Client: How does a binder hold on to a site that mixes greasy aromatic and aliphatic side chains with small hydroxyl groups? My target is a PEP-CTERM sorting domain-containing protein from a Betaproteobacteria bacterium.

Target sequence: MKMRVITRLACALALAGMGSVANAQTTGSIQDLGTLTIGDALPFSGYVAPGFATFGDVFDFSLPASGGSAYSVVNFPLDIPAGTFNVIFSSMALISVGPDGVRGGGDDVTLVSDTGQNAISLTFGPTSAPANMYLLVNGLADGTLGGLYSGAISVSPVPEPEVWAMMLIGAGLVGFRLRNRSKRIAANRFA

Starting minibinder, 64 residues: RRRRLRRLLKAMRAAMKSLESMEEASKRIPNPEVARALRAAIRRRKEKLRKAMYFIESLLEDED

Consultant: It has to cover nonpolar surface while giving hydrogen-bond partners to any polar groups it buries. This binder uses two helices and their connecting loop. All structures and binding changes here are computed, not measured.

Client: Round one swaps binder methionine 22 to phenylalanine and leucine 38 to isoleucine. How does predicted binding shift, if at all?

Consultant: Met22, in helix one, rests against target Phe76, Leu148 and Ser150; Leu38, in helix two, meets target Phe76, Phe85 and Leu148. Predicted binding shifts sharply downward. No reliable pose emerges, so contacts cannot explain the loss or single out either swap.

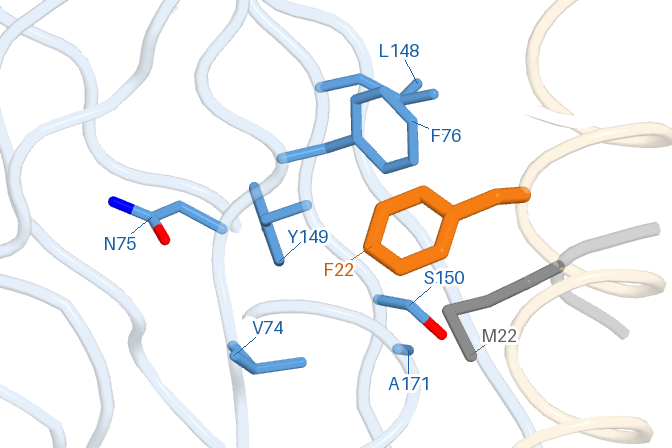
Methionine 22 to phenylalanine near target Phe76, Leu148 and Ser150, with the old side chain gray, the new one orange and target residues blue. Here and below, any dashes link polar atoms that lie close in one sampled model; some don't hold up in repeat predictions, and the text doesn't count them.

Client: Round two takes serine 21 to alanine and alanine 37 to threonine. What is the impact?

Consultant: Ser21 touches target Pro43 and hydrogen-bonds to Ser45, while Ala37 grazes target Leu78 and Ile80. Computed binding strength decreases greatly, and the pose is uncertain. Losing the serine hydroxyl may matter, but neither swap is isolated.

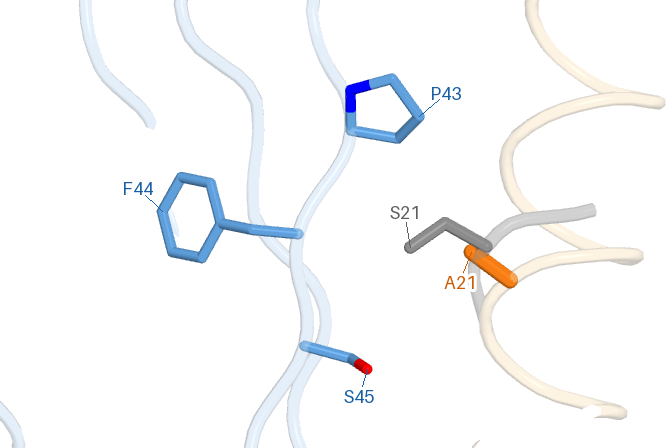
Serine 21 to alanine beside target Pro43, Phe44 and Ser45.

Client: Round three changes methionine 22 to tyrosine and leucine 38 to valine. Is it predicted to bind less well than the baseline, our best design so far?

Consultant: Both original residues cover target Phe76 and Leu148. Yes, it is predicted to bind less well. In a shifted pose, Tyr22 keeps methionine's partners and hydrogen-bonds to the backbone of target Val74 and Asn75, while Val38 meets target Leu78 and Phe85. Accommodating the ring may cost more than those bonds repay.

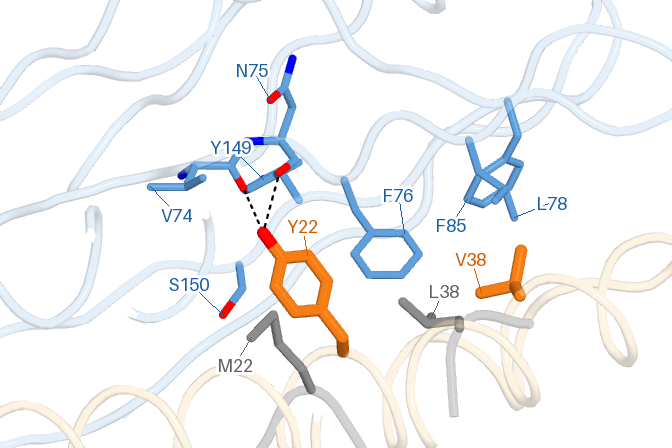
Methionine 22 to tyrosine and leucine 38 to valine among target Val74, Asn75, Phe76, Leu78 and Phe85.

Client: Round four is arginine 45 to aspartate. Which way does computed binding move?

Consultant: Arg45, in helix two, lies against target Phe76 and Leu173. Modelled binding moves far downward. Asp45 only brushes target Phe76, Gly175 and Arg179; a short, negatively charged side chain probably suits this largely nonpolar patch poorly.

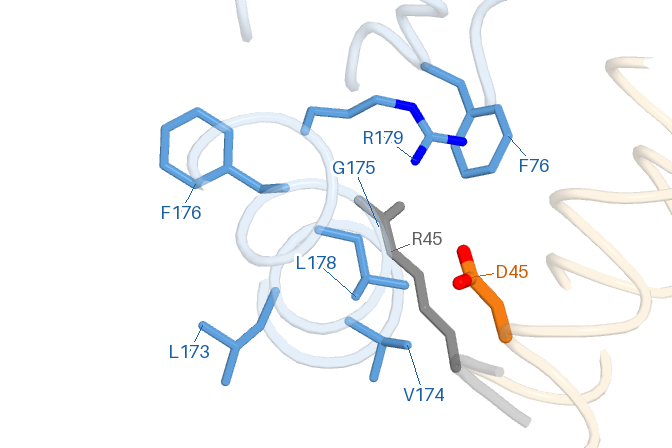
Arginine 45 to aspartate near target Phe76, Leu173, Gly175 and Arg179.

Client: What is the effect of round five, serine 18 to glutamine and alanine 25 to threonine?

Consultant: Both sit in helix one with only glancing contacts, Ser18 around target Pro43 and Ser150, Ala25 at target Ser45 and Leu148. Predicted binding strength increases, making this the baseline. Gln18 hydrogen-bonds to target Ser150 and the Gly151 backbone. Thr25 hydrogen-bonds to target Ser45 and nestles against Tyr47 and Leu148. Both seem to fill gaps while pairing polar groups, though their shares are unknown.

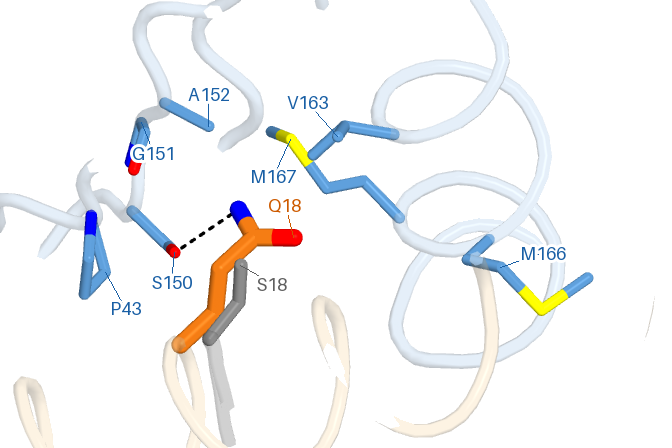
Serine 18 to glutamine beside target Pro43, Ser150 and Gly151.

Client: Round six swaps valine 34 to isoleucine and arginine 45 to histidine. Is modelled binding weaker than the baseline's?

Consultant: Val34, in helix two, touches target Phe85 and Leu145; Arg45 now meets target Phe76 and hydrogen-bonds to the Gly170 backbone. Yes, it is predicted to be much weaker. Ile34 adds target Ile80, and His45 moves to target Val174 and Gly175. The binder shifts and its Gln18 loses the bond to target Ser150, which may contribute.

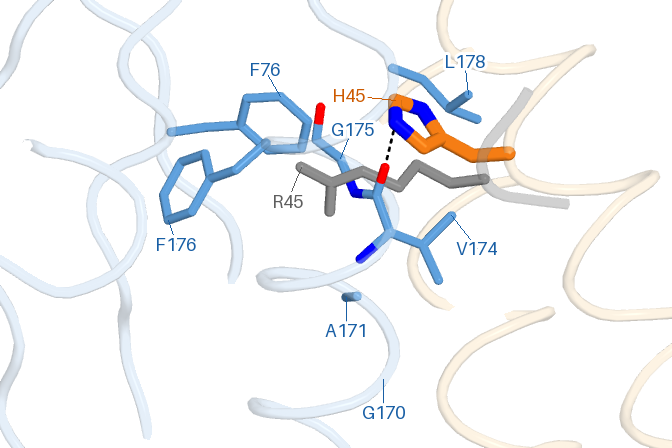
Arginine 45 to histidine near target Phe76, Gly170, Val174 and Gly175.

Client: Can you tell me how predicted binding shifts in round seven, methionine 22 to leucine?

Consultant: Met22 still contacts target Phe76, Leu148 and Ser150. Computed binding shifts steeply downward. Leucine keeps those partners, but the pose moves, breaking hydrogen bonds from binder Gln18 and Ser21 to target Ser150 and Ser45, respectively. Methionine's flexible, unbranched chain probably fits here in a way that branches and rings cannot.

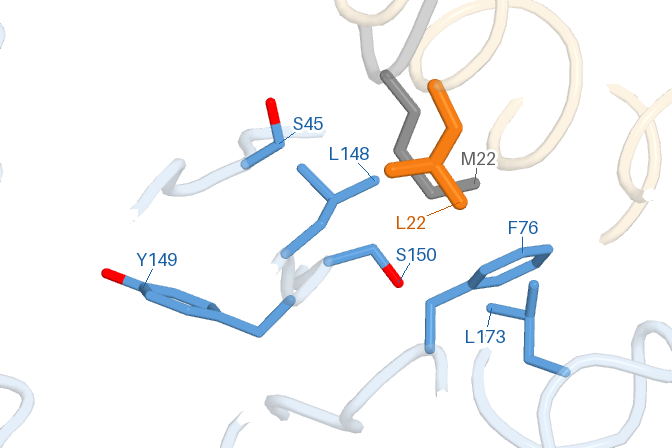
Methionine 22 to leucine among target Ser45, Phe76, Leu148 and Ser150.

Client: Round eight is alanine 14 to leucine. What does that do to computed binding strength?

Consultant: Ala14, in helix one, has no lasting target contact. Predicted strength increases, and the swap joins the baseline. Leu14 reaches target Ala41, Leu42 and Ala152, and in the adjusted pose binder Arg7 forms a salt bridge with target Glu162. Burying more nonpolar surface is the likely benefit.

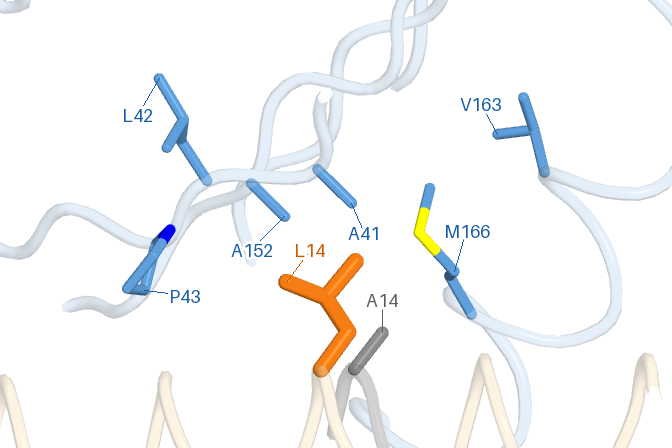
Alanine 14 to leucine beside target Ala41, Leu42 and Ala152.

Client: Round nine takes alanine 15 to proline and valine 34 to glutamate. Is it expected to bind less well than the baseline?

Consultant: Ala15 currently touches target Leu173, and Val34 target Phe85 and Leu145. Yes, far less well in the prediction. Pro15 meets target Met166, while Glu34 touches target Ile80 and Leu145 but leaves Phe85. Proline may disrupt helix one, and a carboxylate is probably costly in that greasy patch; either could be responsible.

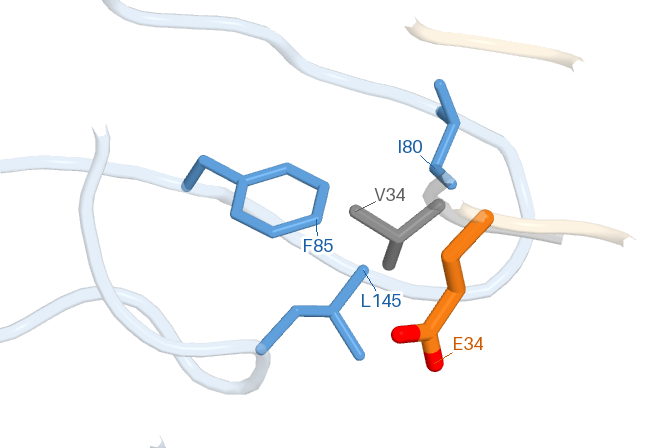
Valine 34 to glutamate near target Ile80, Phe85 and Leu145.

Client: Round ten takes arginine 44 to glutamine. Is there a shift?

Consultant: Arg44, in helix two, makes no consistent target contact. Modelled binding hardly shifts, so the baseline stands. Gln44 makes none either, which probably explains the indifference.

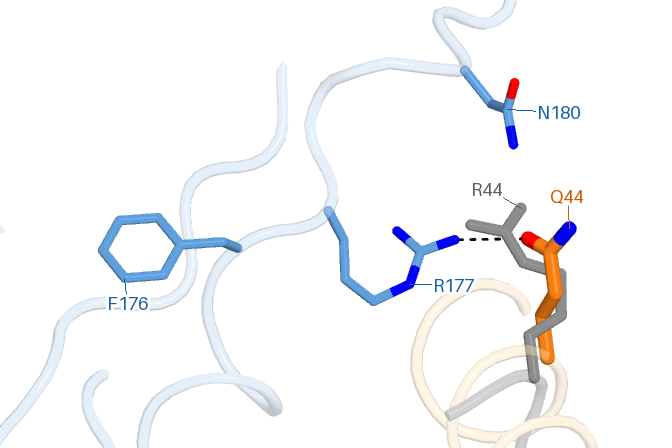
Arginine 44 to glutamine with target Phe176, Arg177 and Asn180.

Client: Identify the impact of round eleven, leucine 19 to tyrosine and leucine 38 to valine.

Consultant: Leu19 lacks a stable target partner; Leu38 touches target Phe76, Phe85 and Leu148. Computed binding strength increases, and both swaps carry forward. Tyr19 hydrogen-bonds to the backbone of target Leu168 and leans on Ile169, while Val38 keeps only target Phe85. The pose changes: binder Arg7 loses its salt bridge, but Leu8 and Ala11 gain target Trp164, and Met12 gains target Leu168. Tyrosine plausibly drives the gain, though it is never tried alone.

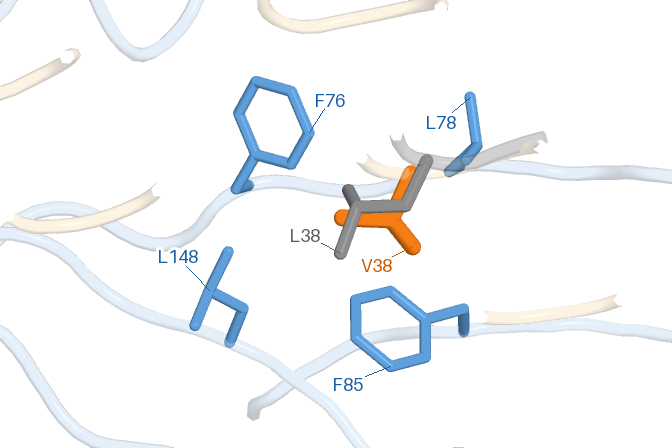
Leucine 38 to valine among target Phe76, Leu78, Phe85 and Leu148.

Client: Round twelve swaps glutamine 18 to methionine and arginine 45 to asparagine. Is it predicted to bind less well than the baseline?

Consultant: Gln18 hydrogen-bonds to target Ser150 and touches Pro43, Gly151, Ala152 and Ile169. Arg45 contacts target Phe76 and Gly172 and bonds to the Ile169 backbone. No, it is expected to bind about as well, and the baseline stays. Met18 covers similar ground without the hydrogen bond, and Asn45 merely skims target Phe76. Either neither bond is essential, or methionine's packing offsets the losses.

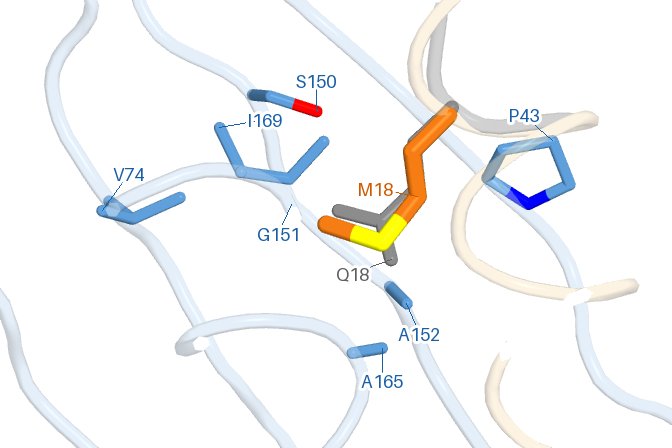
Glutamine 18 to methionine beside target Pro43, Ser150, Gly151 and Ala152.

Client: How does modelled binding shift in round thirteen, valine 34 to leucine?

Consultant: Val34 sits against target Phe85 and Leu145. Predicted binding stays about level, so valine remains. Leu34 keeps both partners, suggesting some tolerance for size. The pose moves and helix one loses contacts with target Trp164 and Leu168; the contacts don't explain why that costs so little.

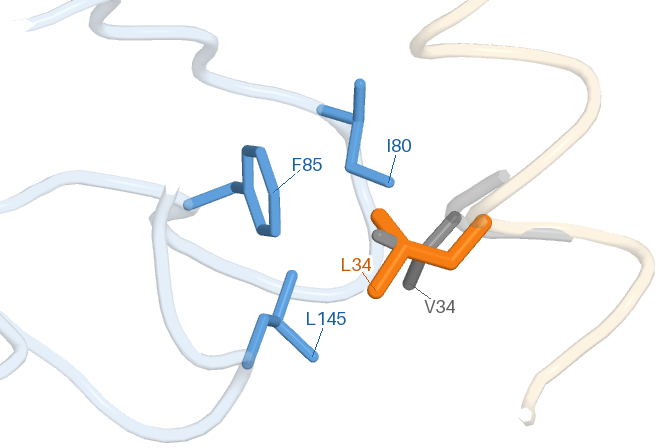
Valine 34 to leucine near target Ile80, Phe85 and Leu145.

Client: What is the impact of round fourteen, leucine 8 to phenylalanine?

Consultant: Leu8 rests on target Trp164. Computed binding strength is essentially unaffected, and leucine stays. Phe8 meets the same tryptophan, so a ring apparently adds little.

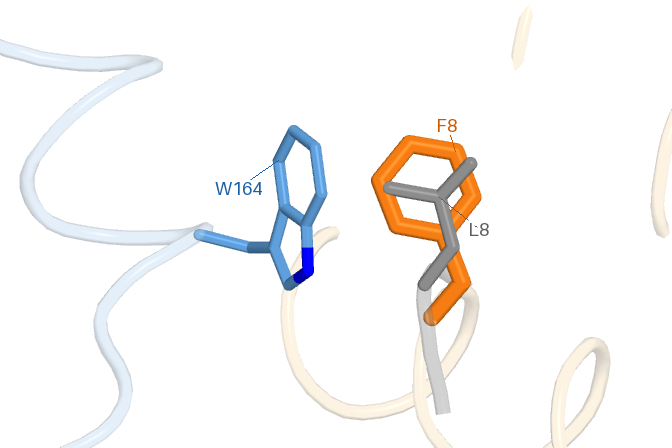
Leucine 8 to phenylalanine beside target Trp164.

Client: Round fifteen changes alanine 15 to leucine and isoleucine 29 to leucine. Is computed binding weaker than the baseline's?

Consultant: Ala15 now fits against target Ala165 and Leu168; Ile29, in the loop, touches target Tyr47 and Phe85. Yes, predicted binding is weaker. Leu29 keeps its partners, but Leu15 only grazes target Met166, and the shifted helix loses contacts with target Trp164 and Leu168. Crowding at position 15 is plausible but unproven, since round thirteen loses similar contacts at little predicted cost.

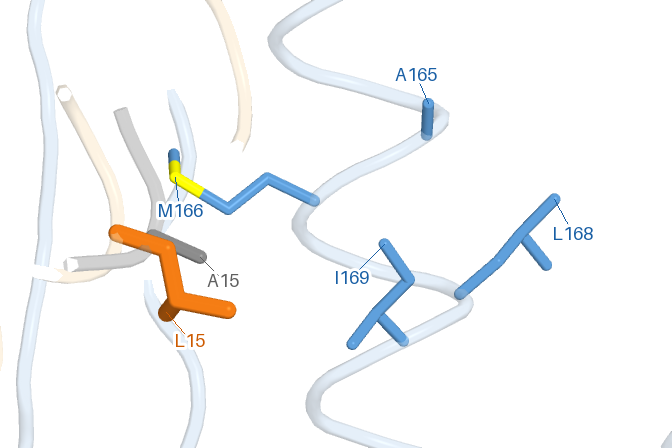
Alanine 15 to leucine among target Ala165, Met166, Leu168 and Ile169.

Client: Which design comes out best overall?

Consultant: The one from round eleven, predicted to bind far better than the start, with a confidently modelled interface. It carries Leu14, Gln18, Tyr19, Thr25 and Val38.

Final sequence: RRRRLRRLLKAMRLAMKQYESMEETSKRIPNPEVARAVRAAIRRRKEKLRKAMYFIESLLEDED

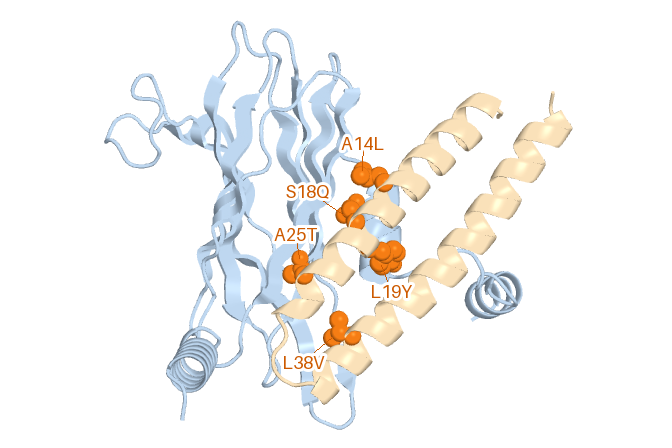
The final complex, with the target pale blue, the binder pale orange and side chains that differ from the start as orange spheres.

Client: So what does this target want from a binder?

Consultant: The predictions favor flexible Met22 against target Phe76 and Leu148, flanked by polar partners: Ser21 and Thr25 for target Ser45, and Gln18 for target Ser150, though methionine may also serve at 18. They favor nonpolar Leu14 near target Ala152, and designs with small Ala15 and aromatic Tyr19 along the target's helix. Aliphatic side chains at binder positions 29, 34 and 38 cover target Phe85, while positions 8 and 44 show some latitude.

They disfavor leucine at 22 and aspartate at 45. Less certainly, because those swaps come in pairs, they also disfavor rings at 22, losing the hydroxyl at 21, proline or bulk at 15, and negative charge at 34.